The target was a pyridoxamine 5'-phosphate oxidase N-terminal domain-containing protein from Actinomycetes. The site, addressed by an antibody Fv, was an acidic surface of helices and loops with exposed nonpolar side chains.

Target sequence: MPCGYLDHTTDDQGAPMAEPKLSDRSAERIGWLTTVTPKGRPAPRPVWFVLDGADIVVFSKPDTAKLRHIEANPEVSFHLNGNESGGAILVVNGKAHVEEGKASEAPGYLDKYGPAYAAIGFETPDAFDAEYSVRIRLVPDRTWGW

Starting Fv: VH: QVQLQESGPGLVKPSETLSLTCTVSGFSLINVFLHWVRQAPGKGLEWLGVILIIGKSNYNTPFTSRLTISVDTSKNQFSLKLSSVTAADTAVYYCARSVDFAIDHWGQGTLVTVSS VL: EIVLTQSPDFQSVTPKEKVTITCRASQSVIKVLHWYQQKPDQSPKLLIKHATTLVSGIPSRFSGSGSGTDFTLTINSLEAEDAATYYCQQGYSTLRTFGQGTKLEIK

Predicted starting complex, target first:
């Protein structure tokens, strides 16, 4: 076996490890959304996110680069932070598209991120909904990790 | 643990300024919403206003000309000043906080009576 | 201003009964509607936040439902200590508002 391979198929007790699931990590605050630029280059940025079933939901200001990228090429990647040893890896590849909807309507969004609105200067949920008015839905094609 | 405590004079004369202080502990003032709410004897809750240090303050419409809410972070305090009081301003005054737009912690309240 | 109207204003109730209190908003507050209990000479206490989320330490006989403009607080098996005044409050818009209150008394 090459020296860089980790045995992540079993835990410390020799039991088979559970397949990594995004649903087990839905409380993590930051994910990384990578879009494809017009020149075909990857462009990652941190985003807030919630899950809707298997789908990933993100809210954005209108007229941002990520929205223009998604409109031109819906292929995206989403990943969570790993740990310092290169473990806790979870990556979701799929297609993104723009939808109607408000952050306050998305189940769990205000519960998860409402405490952070003060720090970024939003005094009310209706002010956040008005400014972050674009809902992006990522539909997974492939999920992997270790 | 999160605590809020109101202090100030219990008796204020008509036409004068009602001034109250809320002393807080167990949380940082910087990233929370700080509220004043009052309740006249036998009546319901009335929201007076809110302050966010890095953002804006907002006051309930009837109070915009008379109300000032301010923060002193060095003392872990925020305050209420309500000018030109009348008997209609007699109430229990609560300081309170919210983080996610629900008021999750309240002071014990202090009665302020406006009387000659 | 978003006006919250509670029903009923007052209710005399028997222990172990199911009690419902409604709150209607003059315009949508989505799910940013909270319920508070206030016993005589006490500060209000948060029971339910964001329409449906039970606050830690609150008995499970309390529940909330609704979204948009119509909201309900339910006490499934009333206990004597539940005699109090209940308020709904919206935190969706700049001007926060409370309902007028619902007083529950034990028969």
């Amino acid at each position: 076996m090459p020296c860089g391979y980790l045995d992540h198929t079993t835990d410390d007790q020799g039991a088979p490890m559970a397949e990594p699931k995004l649903s087990d990590r839905s409380a993590e605050r930051i994910g990384w959304l990578t879009t494809v630029t017009p020149k075909g280059r990857p462009a990652p940025r941190p985003v807030w996110f919630v899950l809707d079933g298997a789908d990933i939901v993100v809210f954005s200001k209108p007229d941002t680069a990520k929205l223009r990228h998604i409109e031109a090429n819906p292929e995206v990647s989403f990943h969570l932070n790993g740990n310092e040893s290169g473990g806790a890896i979870l990556v979701v590849n799929g297609k993104a598209h723009v939808e109607e909807g408000k952050a306050s309507e998305a189940p769990g969004y205000l519960d998860k991120y409402g405490p952070a609105y003060a720090a970024i200067g939003f005094e009310t949920p209706d002010a956040f909904d008005a400014e972050y008015s674009v809902r992006i839905r990522l539909v997974p094609d492939r999920t992997w990790g270790w | 643990q999160v605590q809020l405590q109101e202090s100030g004079p219990g008796l204020v004369k008509p036409s004068e300024t009602l001034s109250l202080t809320c002393t807080v502990s167990g949380f940082s003032l910087i990233n929370v919403f700080l509220h004043w709410v009052r309740q006249a004897p036998g009546k319901g809750l009335e929201w007076l206003g809110v302050i966010l240090i890095i953002g804006k303050s907002n006051y309930n419409t009837p109070f915009t000309s008379r109300l000032t809410i301010s923060v002193d972070t060095s003392k872990n305090q925020f305050s209420l000043k309500l000018s030109s009081v009348t008997a209609a301003d007699t109430a229990v005054y609560y300081c309170a906080r919210s983080v996610d737009f629900a008021i999750d912690h309240w002071g014990q309240g202090t009665l302020v009576t406006v009387s000659s | 201003e978003i006006v919250l109207t509670q029903s009923p204003d007052f209710q005399s109730v028997t222990p172990k009964e199911k009690v419902t209190i409604t709150c209607r908003a003059s315009q949508s507050v989505i799910k940013v509607l909270h319920w508070y209990q206030q016993k005589p000479d006490q500060s209000p206490k948060l029971l339910i936040k964001h329409a449906t989320t039970l606050v830690s330490g609150i008995p499970s006989r309390f529940s909330g439902s609704g979204s948009g403009t119509d909201f309900t607080l339910t006490i499934n098996s009333l206990e004597a200590e539940d005699a109090a005044t209940y308020y709904c409050q919206q935190g969706y818009s700049t001007l926060r508002t409370f309902g007028q209150g619902t007083k529950l008394e034990i028969k």

All structures and binding effects were predicted by computation, not measured in the laboratory. Binder residues are marked VH or VL and numbered sequentially along each chain; unmarked residues belong to the target. Each variant was built on and compared with the reference, the best design so far.

## Variant 1

VH Asn31 to Gly, VH Val99 to Leu and VL Thr94 to Ser replaced residues that lay against Ala119, against Pro115 and near Glu123, respectively. The resulting binder was predicted to grip about as firmly as the reference and was not kept. All three new residues only grazed the target, suggesting that the old contacts contributed little.

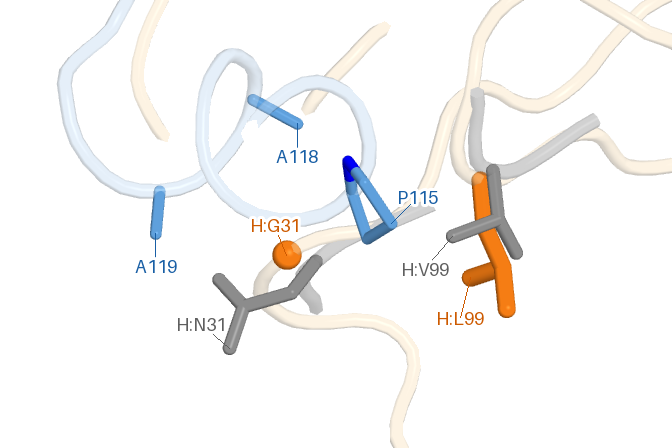
VH Asn31 to Gly and VH Val99 to Leu near Pro115 and Ala119, with old side chains gray, new ones orange and target residues blue. These views use one predicted model apiece and draw its polar contacts as dashes; the text counts only contacts that most of the models share.

## Variant 2

VH Asn58 to His and VL Tyr92 to His changed the hydrogen-bond partners of Glu123 and Asp129, while VL Ile30 to Leu changed the residue against Ser104 and Glu105. The complex showed impaired predicted binding. No reliable pose emerged to explain the loss.

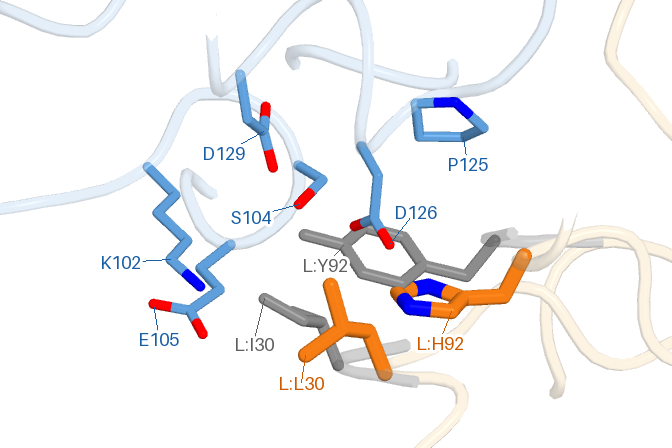
VL Tyr92 to His and VL Ile30 to Leu near Ser104, Glu105 and Asp129.

## Variant 3

VL Tyr92 to Asn replaced the ring resting on Pro125 and Asp126, and VL Ser93 to Gln replaced a residue skimming Thr124 and Asp126. With these swaps, the binder was expected to bind less avidly. Its placement was uncertain, leaving the cause open.

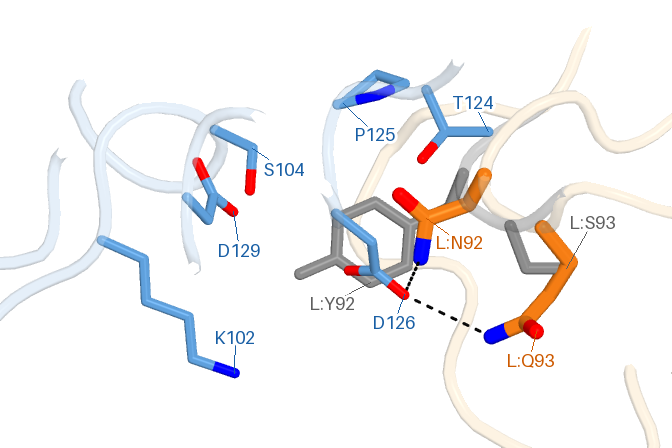
VL Tyr92 to Asn and VL Ser93 to Gln near Pro125 and Asp126.

## Variant 4

VL Tyr92 to Asn recurred with VH Val99 to Tyr, at a Pro115 contact. The pair yielded a similar predicted grip and was not kept. VL Asn92 bonded to the Asp126 backbone but lost Pro125 and Asp129. VH Tyr99 stayed on Pro115, and VL Thr53 gained a hydrogen bond to Asp111, which may have compensated.

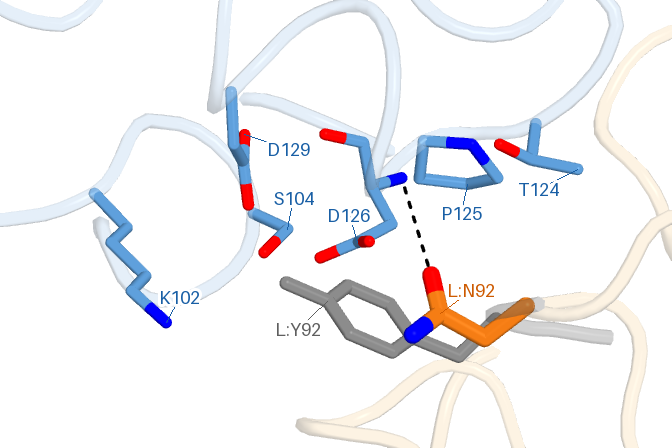
VL Tyr92 to Asn near Pro125, Asp126 and Asp129.

## Variant 5

VH Phe33 to Met, VH Asn58 to Thr and VH Phe101 to Tyr changed three partners of Glu123, the last also nestled among Leu110, Gly114, Tyr117, Thr124 and Pro125. Modelled binding was essentially unchanged, and the reference stood. Each replacement kept its predecessor's contacts, probably because nonpolar, polar and aromatic character, respectively, were preserved.

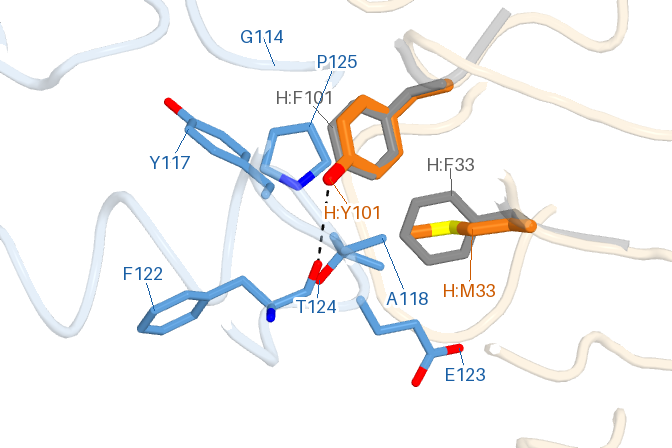
VH Phe101 to Tyr and VH Phe33 to Met near Tyr117, Ala118 and Glu123.

## Variant 6

VH Val99 to Tyr, VL Ile30 to Asn and VL His50 to Tyr altered contacts with Pro115, with Ser104 and Glu105, and with Asp111, respectively. The binder was predicted to bind far less avidly and had no dependable pose. Because VH Tyr99 had been tolerated in variant 4, the VL swaps were the likelier cause.

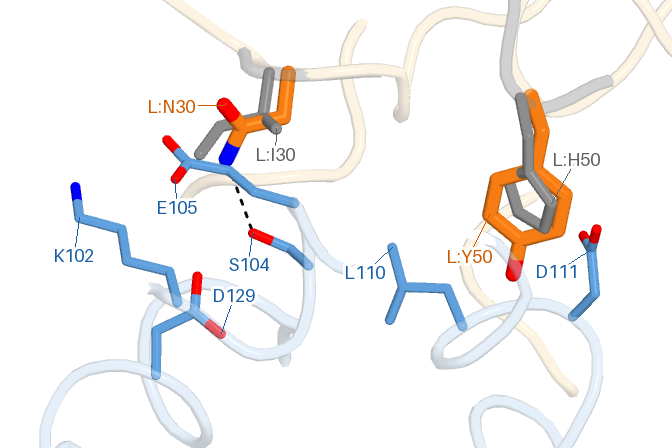
VL Ile30 to Asn and VL His50 to Tyr near Ser104, Glu105 and Asp111.

## Variant 7

VH Ile54 to Asn replaced a side chain lying on Ala119, and VL Thr94 to Ser trimmed one brushing Glu123, Thr124 and Asp126. The swaps yielded a firmer predicted grip, and this variant became the reference. VH Asn54 made no lasting contact and VL Ser94 remained peripheral, so the contacts did not explain the gain.

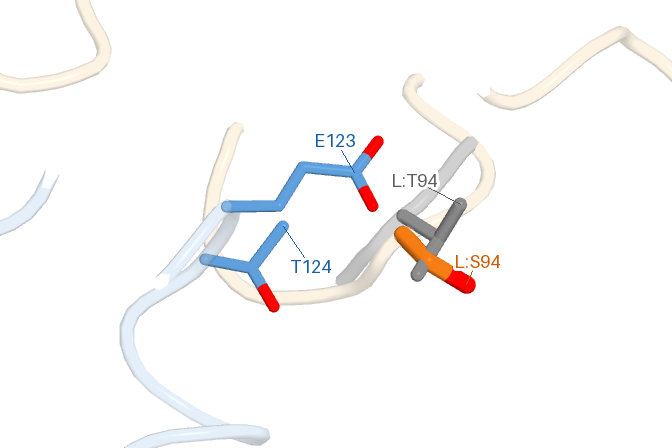
VL Thr94 to Ser near Glu123 and Thr124.

## Variant 8

VH Phe101 to Thr replaced the ring against Tyr117 and Pro125, and VL Arg96 to Gln replaced the salt-bridge partner of Glu123. Following these swaps, computed binding was severely impaired. No pose was trustworthy, but losing both aromatic packing and a complementary charge was a plausible cause.

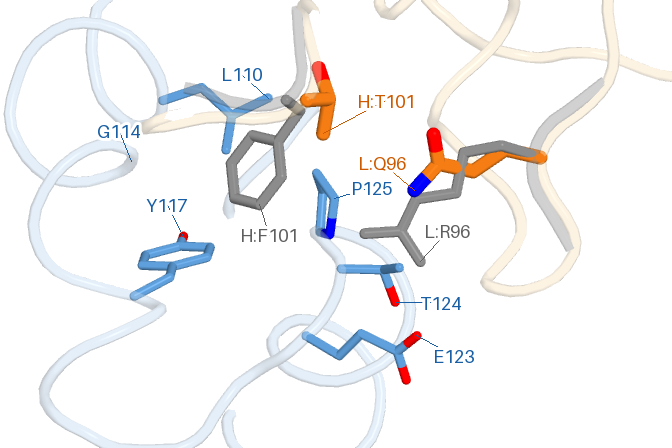
VH Phe101 to Thr and VL Arg96 to Gln, laid onto the reference pose near Tyr117, Glu123 and Pro125.

## Variant 9

VH Ile30 to Ser, near Ala118 and Ala119, accompanied VL Ile30 to Leu, against Ser104 and Glu105, and VL Tyr92 to Phe, at the Asp129 hydrogen bond. The binder was expected to bind less avidly. Both new VL residues preserved their packing, but the Asp129 bond disappeared with the hydroxyl and VH Val99 left Pro115. Either loss could have contributed.

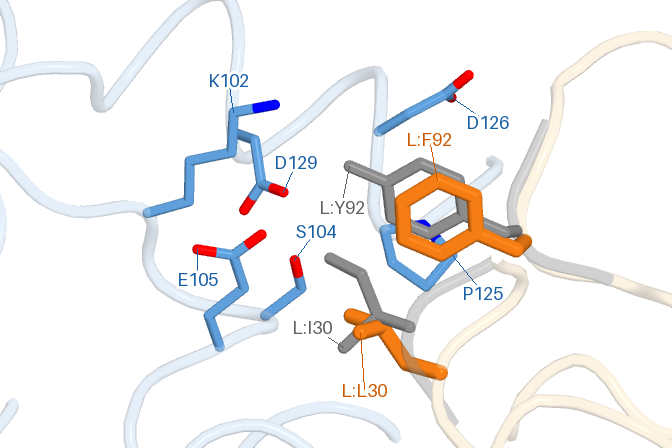
VL Tyr92 to Phe and VL Ile30 to Leu near Ser104, Pro125 and Asp129.

## Variant 10

VH Val99 to Phe and VL Tyr92 to Val changed residues resting on Pro115 and Pro125, respectively. The resulting binder gripped far less firmly in the prediction. Its contacts could not be assigned, although a short, branched valine seemed unlikely to supply tyrosine's reach or side-chain hydrogen bond.

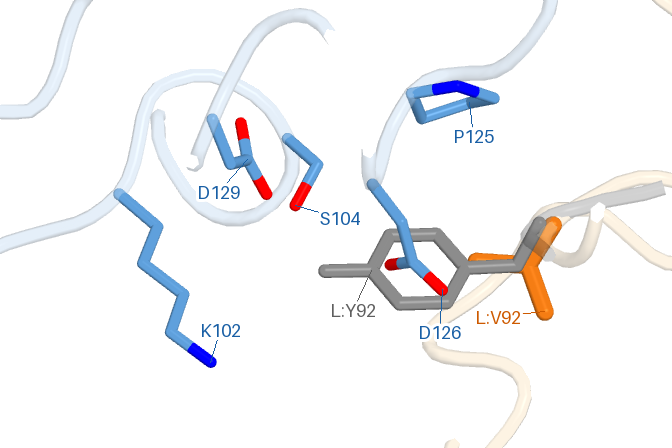
VL Tyr92 to Val near Pro125, Asp126 and Asp129.

## Variant 11

VH Val50 to Lys replaced a residue touching Glu123, and VL Tyr92 to Glu replaced the partner of Asp126 and Asp129. The modelled complex showed greatly impaired binding and no settled arrangement. Repulsion between the new glutamate and those aspartates was plausible, though the lysine may also have fitted poorly.

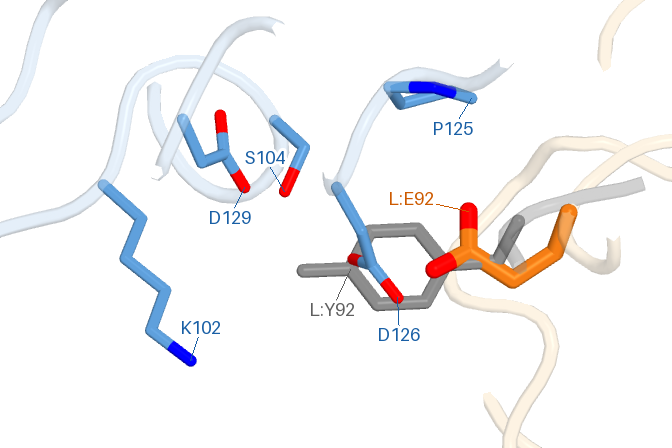
VL Tyr92 to Glu near Asp126 and Asp129.

## Variant 12

VH Asn31 to Val, VH Phe101 to Asn and VL Ile30 to Gln altered a marginal Ala119 contact, the ring on Tyr117 and Pro125, and the packing against Ser104 and Glu105. With these swaps, the binder was predicted to bind far less avidly. It could not be placed reliably; making two nonpolar contact residues polar was a likely cost.

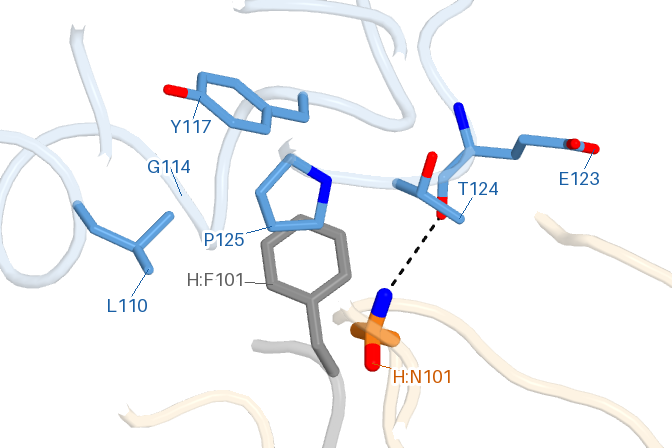
VH Phe101 to Asn near Leu110, Tyr117 and Pro125.

## Variant 13

VH Phe101 to His, VL Tyr92 to Phe and VL Arg96 to Thr changed partners of Tyr117, Asp129 and Glu123, respectively. They yielded a weaker predicted grip. VH His101 kept much of the ring packing and bonded to the Glu123 backbone, but this apparently did not offset the lost salt bridge and Asp129 bond.

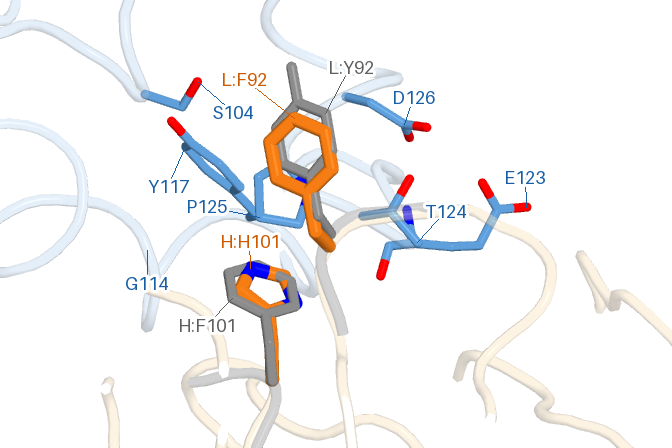
VH Phe101 to His and VL Tyr92 to Phe near Tyr117, Glu123 and Pro125.

## Variant 14

VH Val50 to Lys and VL Arg96 to Tyr replaced two residues contacting Glu123. Following the swaps, the complex showed impaired computed binding. Neither new side chain engaged the target steadily, suggesting that a nearby lysine could not stand in for the arginine's salt bridge.

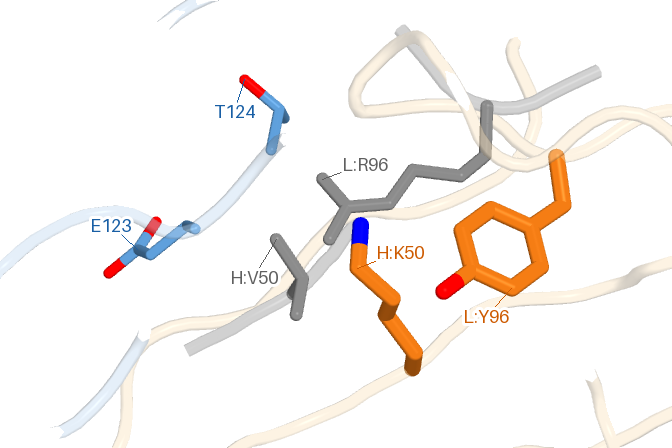
VL Arg96 to Tyr and VH Val50 to Lys near Glu123 and Thr124.

## Variant 15

VH Val99 to Leu and VH Phe101 to Leu changed the Pro115 contact and the ring on Tyr117 and Pro125. The binder was expected to bind far less avidly, and its pose was unresolved. Since VH Leu99 had been tolerated in variant 1, loss of the ring was the more probable cause.

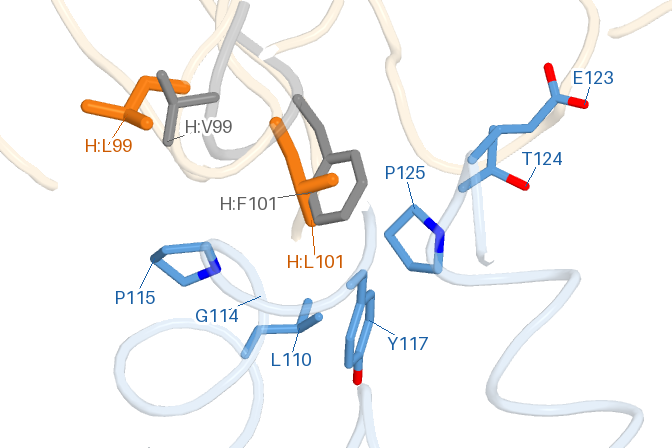
VH Phe101 to Leu and VH Val99 to Leu near Pro115, Tyr117 and Pro125.

## Variant 16

VH Phe101 to Leu recurred with VH Asn31 to Glu and VH Val32 to Met, at two positions grazing Ala118. The resulting binder was predicted to grip less firmly. VH Leu101 kept Pro125 but lost Gly114, Tyr117 and Thr124, suggesting that leucine could not cover the same surface as a flat ring.

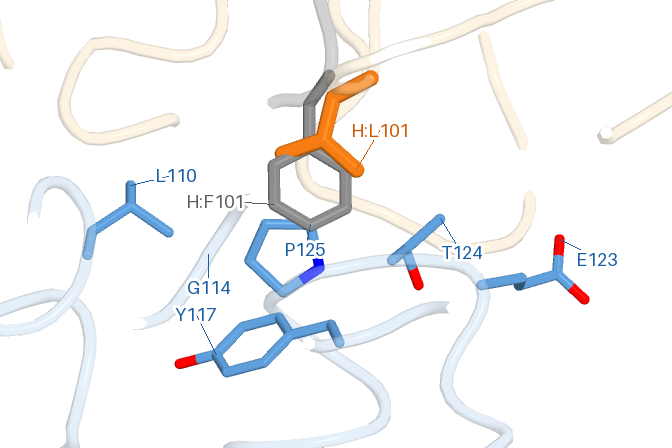
VH Phe101 to Leu near Gly114, Tyr117 and Pro125.

## Variant 17

VH Leu52 to Asn replaced a residue on Ala118, while VH Ile53 to Leu and VL Lys31 to Asn replaced residues without stable contacts. The complex showed greatly improved predicted binding, and this variant became the reference. VL Asn31 formed a hydrogen bond to Asp111, whereas neither new VH residue held a contact. That amide–carboxylate pairing may have helped, but no swap was tested alone.

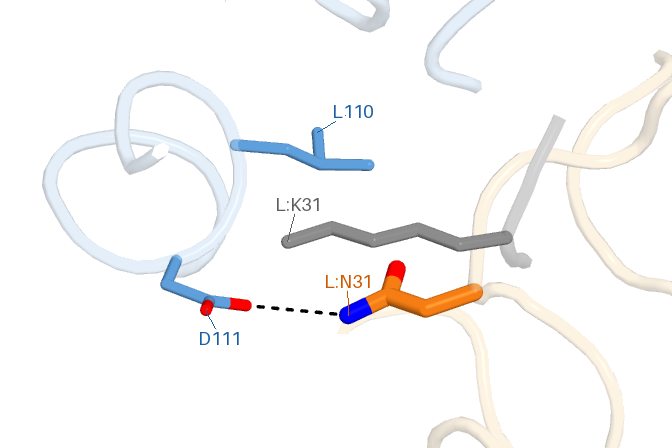
VL Lys31 to Asn near Leu110 and Asp111.

## Final design and site preferences

Variant 17 was the best design, with far better predicted binding than the start. It carried VH Leu52 to Asn, VH Ile53 to Leu, VH Ile54 to Asn, VL Lys31 to Asn and VL Thr94 to Ser.

Final Fv: VH: QVQLQESGPGLVKPSETLSLTCTVSGFSLINVFLHWVRQAPGKGLEWLGVINLNGKSNYNTPFTSRLTISVDTSKNQFSLKLSSVTAADTAVYYCARSVDFAIDHWGQGTLVTVSS VL: EIVLTQSPDFQSVTPKEKVTITCRASQSVINVLHWYQQKPDQSPKLLIKHATTLVSGIPSRFSGSGSGTDFTLTINSLEAEDAATYYCQQGYSSLRTFGQGTKLEIK

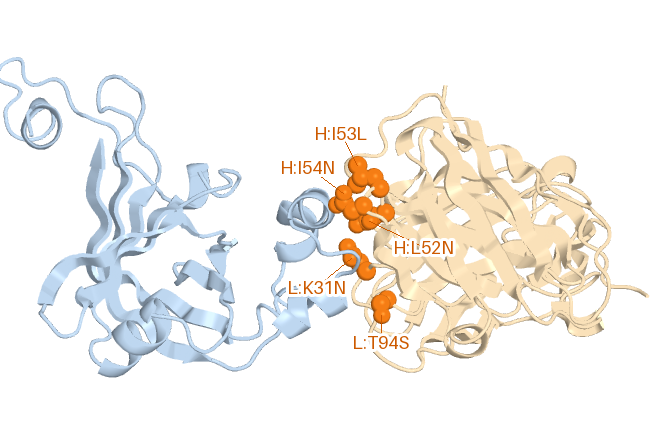
The final complex, with the target pale blue, the binder pale orange and side chains differing from the start as orange spheres.

The predictions favored an aromatic core surrounded by partners for the target's acids. VH position 101 suited Phe or Tyr, covering Leu110, Tyr117 and Pro125. VL Tyr92 offered a ring for Pro125 and a hydroxyl for Asp129. Glu123 was served by the positive charge of VL Arg96, a hydrogen bond from VH Asn58 and packing from VH Phe33. Nonpolar VL Ile30 lay against Ser104 and Glu105, VL Asn31 bonded to Asp111, and the VL Ser94 backbone bonded to Asp126. Nonpolar contacts from VH positions 52 and 54 appeared dispensable.

Although swaps always came in combination, the predictions argued against non-aromatic residues at VH position 101, removal of VL Arg96, replacement of VL Ile30 and lysine at VH position 50. They also favored keeping VL Tyr92, whose replacement was tolerated only once, and especially avoiding valine or glutamate there.